User: The target is a DUF3471 domain-containing protein from an unclassified Mucilaginibacter.

Target sequence: MKYILLLCLLIAGPRTITNVNQQQNALTIYLGKYQMTVRGQTGYIQISIKDGELLQTALWSGEQHALKHLTGDNFIMQGKDWSVKFMRDKKGTVVSVLVMGSDLWTKVNN

Starting antibody Fv, numbered sequentially along each chain: VH: QVQLVQSGAEVKKPGSSVKVSCKASGGNFSRTIISWVRQAPGQGLEWMGGIVVIDDYTNYAQKFQGRVTITADESTSTAYMELSSLRSEDTAVYYCARLELGTSNPLTGERERKEIWGQGTTVTVSS VL: QSALTQPASVSASPGQSITISCTGTSSDNLSYLEVSWYQQHPGKAPKLLIFDDSYRPSGVSHRFSGSKSGNTASLTISGLQAEDEADYYCSSHGIDITVVFGTGTKVTVL

Co-folded model of the target and the binder:
Amino acid sequence: MKYILLLCLLIAGPRTITNVNQQQNALTIYLGKYQMTVRGQTGYIQISIKDGELLQTALWSGEQHALKHLTGDNFIMQGKDWSVKFMRDKKGTVVSVLVMGSDLWTKVNN
Amino acid sequence: QVQLVQSGAEVKKPGSSVKVSCKASGGNFSRTIISWVRQAPGQGLEWMGGIVVIDDYTNYAQKFQGRVTITADESTSTAYMELSSLRSEDTAVYYCARLELGTSNPLTGERERKEIWGQGTTVTVSS
Amino acid sequence: QSALTQPASVSASPGQSITISCTGTSSDNLSYLEVSWYQQHPGKAPKLLIFDDSYRPSGVSHRFSGSKSGNTASLTISGLQAEDEADYYCSSHGIDITVVFGTGTKVTVL
């Protein structure tokens, strides 16, 4: 488990509201469509937010899994218990995601 | 055929540094993770750290944090591991290992892993 | 970070089967991490036998099989042969590209 709930349950007031907004804002950097091509076949996953958590959807099948936050850019795919690490470029922009330590999905740019 | 060739054996004095190279031939060097693993005589394998080449992202084992630096040069398809402030217990064989990314097919469920290891570089630290 | 725990040695006669255990720690709980197994003969680099808990890379004998239940992974070598005499290591491949090796098991073929 882990959601970074931060924390620390501060009671009431602007800090509590700010923490919820910060958590949602922090997750928006991961949103988007990511692709992987293996032997000429291209698959896509969509990362979205549902109920305050990231949700991964496999676009070829519609299968969905919540991503539970662990630490930093690291998550666990709920139901599968696969590791999920978002990767950033030098400017801090999320550009890819590693699933199971070796499945590299590259973010699709518009 | 992908190969990893490491630099030759080194003899070092305590307090110095060593930089081991690991040159990849073949394949797409950018879409790899290069790990560095050492093995002291008669001992087990010990992960030191790794680099996701395309993202220039590194992480290190806590034991080596502050003494190890891992880099990659995409133009020469070569990774490097530098270990500073050497002590006698750093005497070991140092391996690089290359994991190719994206070799499994999520659409079919086929899992495949292409992982190769260099021949090892012996580093001896003695006065 | 503590190494994953393996028995120090296992021995058996040719043709028998052996199983080598690999137990995680609280910080490296194998239920969340992908496990690999490696074979190492003296003076040689390790060779990957099993990845993602139970899959064999192309070219690895079906005599090697892997499984995982909870915080314990297992490598089974069936039909033991003289050339299987070697050291065997498990590893966890996990969060933030980290790798943790097991303590190693020497297999002796009697």

All structures and binding changes here are computed predictions, and none is confirmed by measurement.

Is VH T108S with VH R111Y beneficial, detrimental or neutral?

Advisor: Strongly detrimental, by prediction. In the parent sequence, VH R111 rests against target M100 and forms a salt bridge with target D103, while VH T108 only grazes target Q41. The mutant cannot be placed reliably. Losing the arginine's charge is a plausible cause, though the two mutations are not separated.

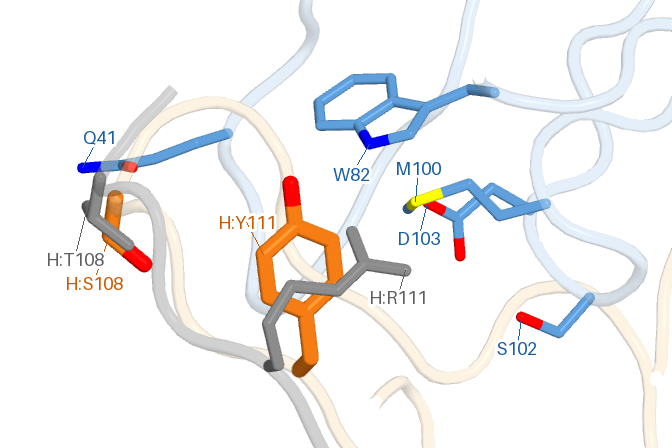
VH R111Y and T108S near target Q41, M100 and D103, with old side chains gray, new ones orange and target residues blue. These views use one predicted model apiece and draw its polar contacts as dashes; a bond that most other predictions lack is treated as absent in the text.

User: Is the VH D55T mutant predicted to be the better binder?

Advisor: No, it is predicted to be far worse. VH D55 lies against target M87 and hydrogen-bonds to target S96. With threonine, no dependable binding mode emerges, perhaps because its branched shape fits poorly here.

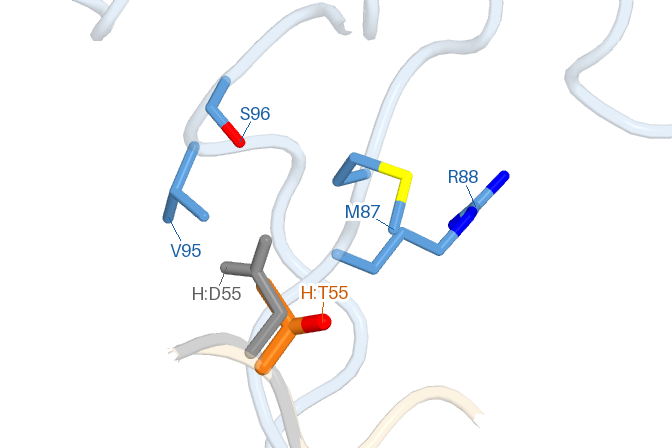
VH D55T with target M87, V95 and S96.

User: Does binding rise after VH R31Y, VH I54V and VL G94E?

Advisor: No, predicted binding falls. VH Y31 settles against target L104, which the arginine only brushed, and VH position 54 stays marginal. VL E94 loses the glycine's faint contact with target S83, and VH L107 leaves target T42. The new aromatic contact apparently cannot offset the losses, but no single mutation can be blamed.

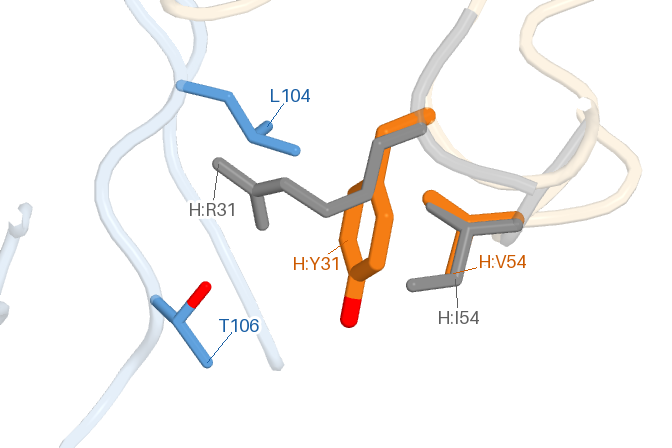
VH R31Y and I54V beside target L104 and T106.

User: Do VH D55S, L101F and N105F together hurt binding?

Advisor: Yes, they are predicted to hurt badly, and the mutant's placement is uncertain. All three replace interface residues: VH D55 bonds to target S96, VH L101 contacts target L98, S102 and L104, and VH N105 touches target V38 and hydrogen-bonds to Q41. Phenylalanine cannot make that last bond, and two rings may crowd CDR-H3.

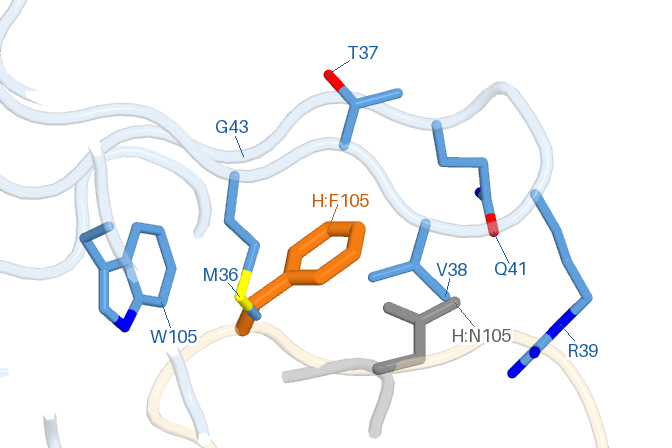
VH N105F, laid onto the parent's pose, near target V38, R39 and Q41.

User: Does VH D55Y with VH E110Q improve binding?

Advisor: Yes, the predicted gain is large, and this becomes the parent sequence. VH Y55 keeps the contact with target M87 and the hydrogen bond to S96, and now also lies against target V95 and S96. VH position 110 trades its salt bridge with target R39 for a hydrogen bond. VH D56 loses its salt bridge to target K90, while VL I95 gains target S83. Tyrosine's broad ring and retained polar bond are the likelier source of the gain, although the mutations arrive together.

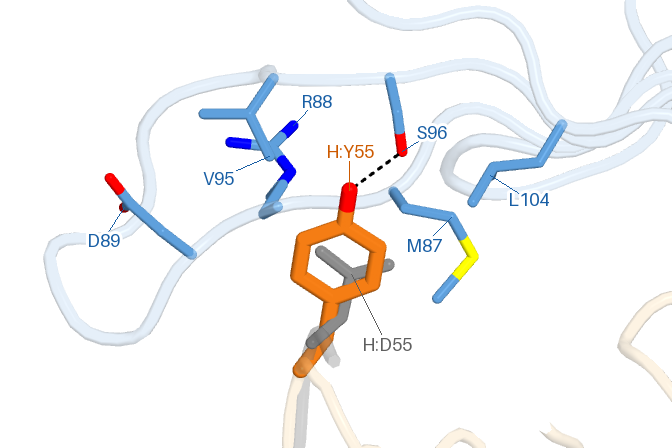
VH D55Y with target M87, V95, S96 and L104.

User: Which label fits VL Y32F: beneficial, detrimental or neutral?

Advisor: Neutral, as predicted, so the parent sequence stays. The tyrosine touches target I76 and D81, whereas phenylalanine keeps only D81, and VL D52 loses target M100. The hydroxyl and these contacts seem dispensable.

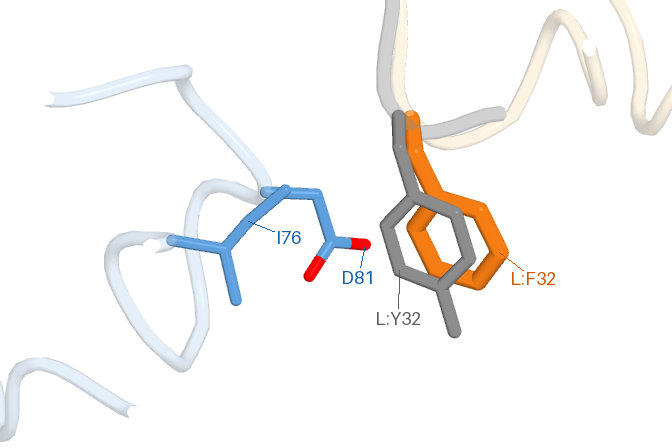
VL Y32F beside target I76 and D81.

User: Is the VH S104G mutant expected to bind better?

Advisor: No, it is predicted to be worse. Both residues merely skim target M36, V38 and D103, so the contacts do not explain it. Glycine may leave CDR-H3 too flexible.

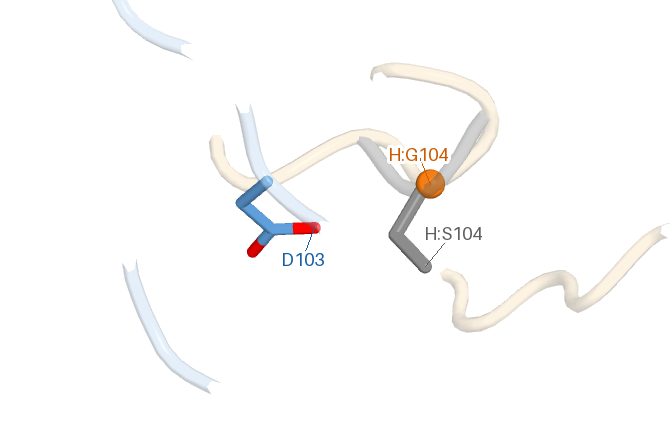
VH S104G near target D103.

User: Does binding rise with VH Q110E, VL Y32F and VL E34R?

Advisor: Yes, predicted binding rises, and all three enter the parent sequence. VH E110 restores the salt bridge with target R39, as VH E112 loses its own. VL position 34 exchanges contact with target M100 for a hydrogen bond to the backbone of target K80, and VL F32 again keeps only target D81. VL D52 and I95 lose target M100 and N74, respectively. Since Y32F alone is neutral, the other two mutations probably matter more, but their shares are unknown.

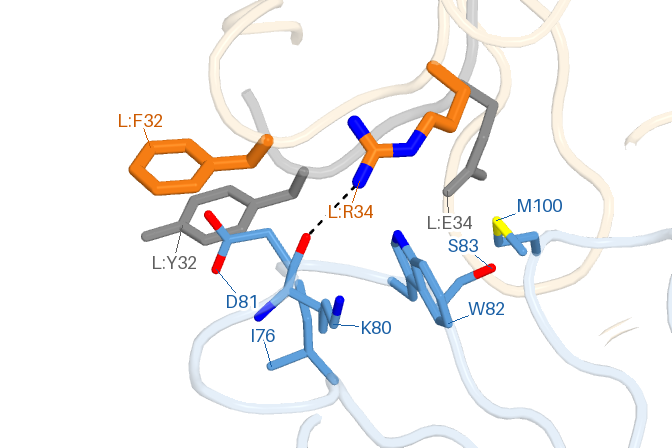
VL E34R and Y32F among target I76, K80, D81 and M100.

User: Do VH Y57F, VH R113E and VL G94F hurt binding?

Advisor: Yes, the predicted loss is severe, and no reliable complex is modelled. VH Y57 lies against target K85 and M87 and hydrogen-bonds to K85, a bond phenylalanine cannot make. VH R113 and VL G94 have only glancing contacts, with target S102 and S83, but reversed charge or added bulk could also disturb their loops.

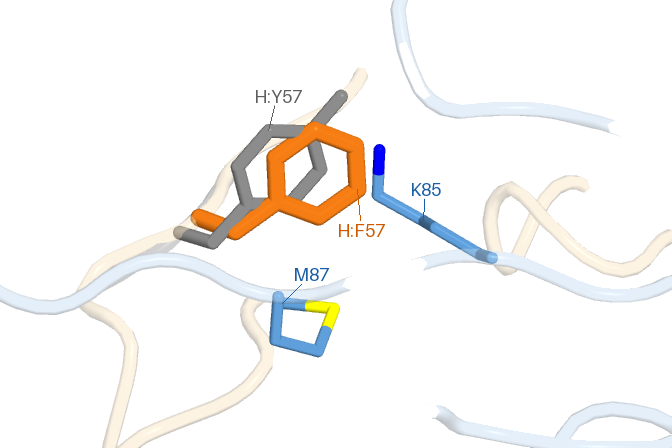
VH Y57F, laid onto the parent's pose, with target K85 and M87.

User: Does VH N105W improve binding?

Advisor: No, it makes predicted binding worse. The tryptophan lies against target R39 and Q41, giving up the asparagine's contact with target V38 and hydrogen bond to Q41. VH L99 gains target S102 and VH E112 pairs with target R39 again, without making up the difference. A compact polar side chain seems to suit this spot better.

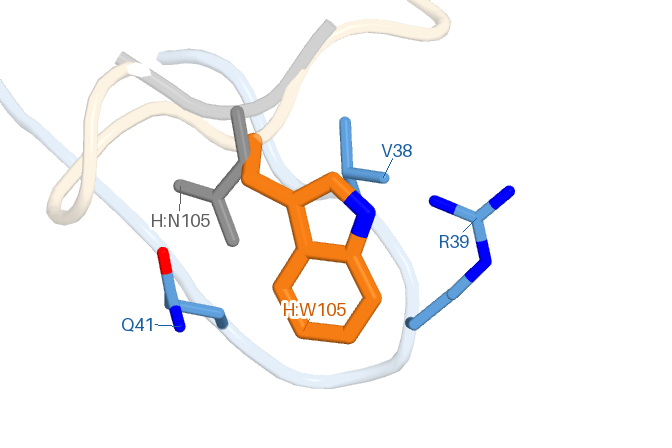
VH N105W with target V38, R39 and Q41.

User: Is VH R31N with VH G102H beneficial, detrimental or neutral?

Advisor: Markedly detrimental, according to the prediction. VH N31 loses the arginine's faint contacts with target L104 and T106. VH H102 keeps the backbone hydrogen bond with target S102, and both touches target L104 and bonds to its backbone. VH Y55 and L99 also gain contacts, so the interface does not explain the drop. Replacing glycine might strain the loop, but that mutation is not isolated.

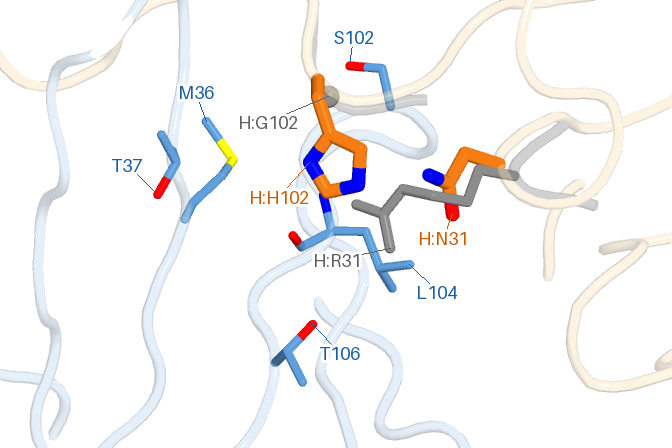
VH G102H and R31N near target S102, L104 and T106.

User: Is the VL N29S mutant predicted to be the better binder?

Advisor: Yes, it is predicted to be better, and it becomes the parent sequence. The asparagine has no consistent target contact, and serine only brushes target D81. That hardly explains the gain, which may come from how CDR-L1 settles.

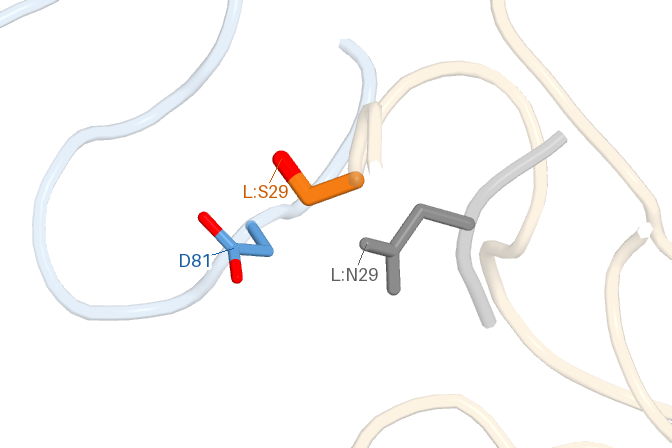
VL N29S near target D81, with the old binder laid onto the new pose.

User: Does binding rise after VH L101Y?

Advisor: No, it is predicted to fall sharply. The leucine fits against target S102 and L104, while tyrosine keeps only L104, and VH L107 picks up target Q41. An aromatic ring may be too bulky here, which would also fit the earlier mutant containing VH L101F.

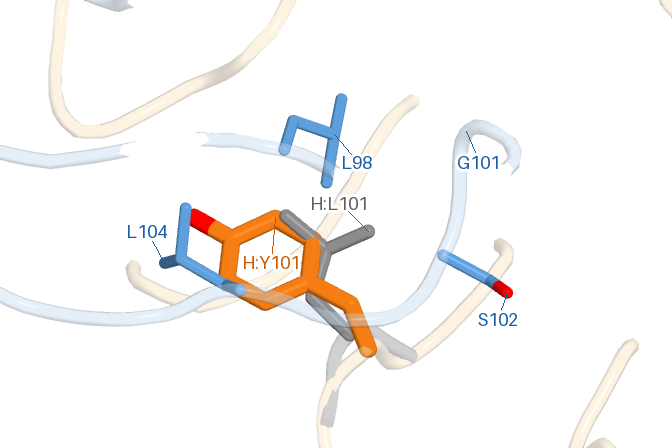
VH L101Y among target L98, G101, S102 and L104.

User: Does VL S31A hurt binding?

Advisor: No, predicted binding is essentially unchanged, and the parent sequence is kept. Neither residue makes lasting contact with the target. Nearby VL L33 gains target I76, to no evident benefit.

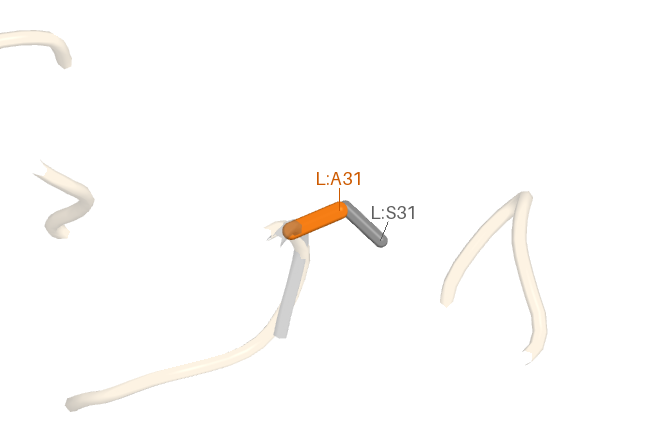
VL S31A, with no target residue close enough to be drawn.

User: Does VL S29T improve binding?

Advisor: No, it is roughly neutral in the prediction, so serine stays. Threonine loses the faint contact with target D81, suggesting that this contact is not why serine outperforms asparagine.

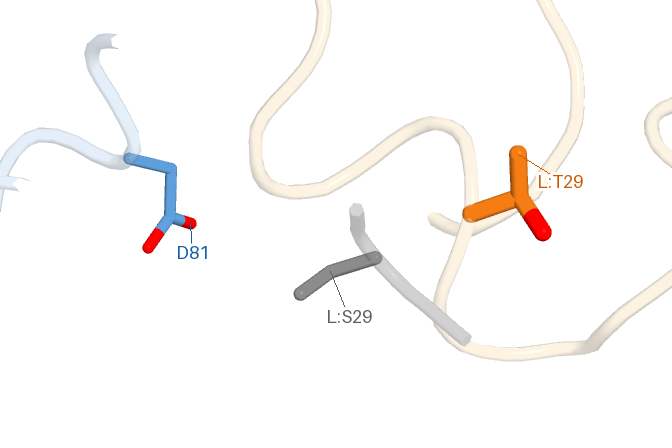
VL S29T near target D81.

User: Which design is best overall?

Advisor: The one carrying VH D55Y with VL N29S, Y32F and E34R, and with VH position 110 back at glutamate. It is predicted to bind far better than the starting Fv, through a confidently modelled interface.

Final design: VH: QVQLVQSGAEVKKPGSSVKVSCKASGGNFSRTIISWVRQAPGQGLEWMGGIVVIYDYTNYAQKFQGRVTITADESTSTAYMELSSLRSEDTAVYYCARLELGTSNPLTGERERKEIWGQGTTVTVSS VL: QSALTQPASVSASPGQSITISCTGTSSDSLSFLRVSWYQQHPGKAPKLLIFDDSYRPSGVSHRFSGSKSGNTASLTISGLQAEDEADYYCSSHGIDITVVFGTGTKVTVL

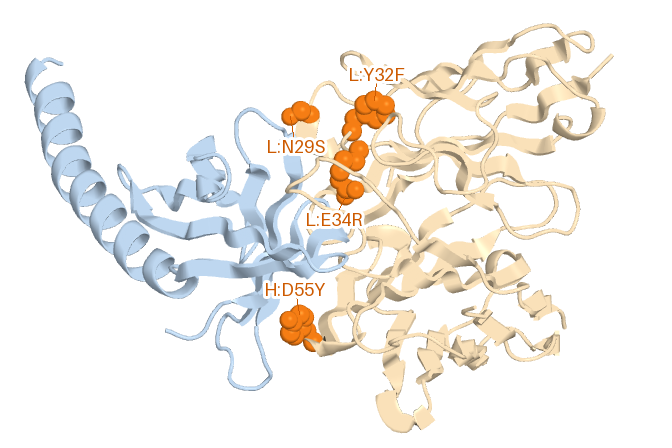
The final complex, with the target pale blue, the binder pale orange and side chains that differ from the start as orange spheres.

User: What does this target want from a binder?

Advisor: The predictions favor covering its exposed strands with nonpolar side chains while keeping specific polar partners. In CDR-H2, VH V52, Y55 and Y57 gather around target M87, with the tyrosines hydrogen-bonding to target S96 and K85, respectively.

In CDR-H3, they favor leucine at VH 101 against target S102 and L104, and a small polar asparagine at VH 105 for target Q41. VH G102 pairs with the backbone of target S102, and VH E110 and R111 supply opposite charges for target R39 and D103. VH P106 and L107, never mutated, cover the patch around target W60.

On the light chain, VL L30 meets target I76, VL R34 rests on target M100 in the final model, VL I95 contacts target L70 and S83, and VL D96 forms a salt bridge with target K85. Serine or threonine suits VL 29, while VL 31 and 32 tolerate conservative changes.

The predictions argue against threonine at VH 55, tyrosine at VH 101, glycine at VH 104 and tryptophan at VH 105. Replacing VH Y57, G102 or R111 also looks risky, though each is changed only alongside other mutations.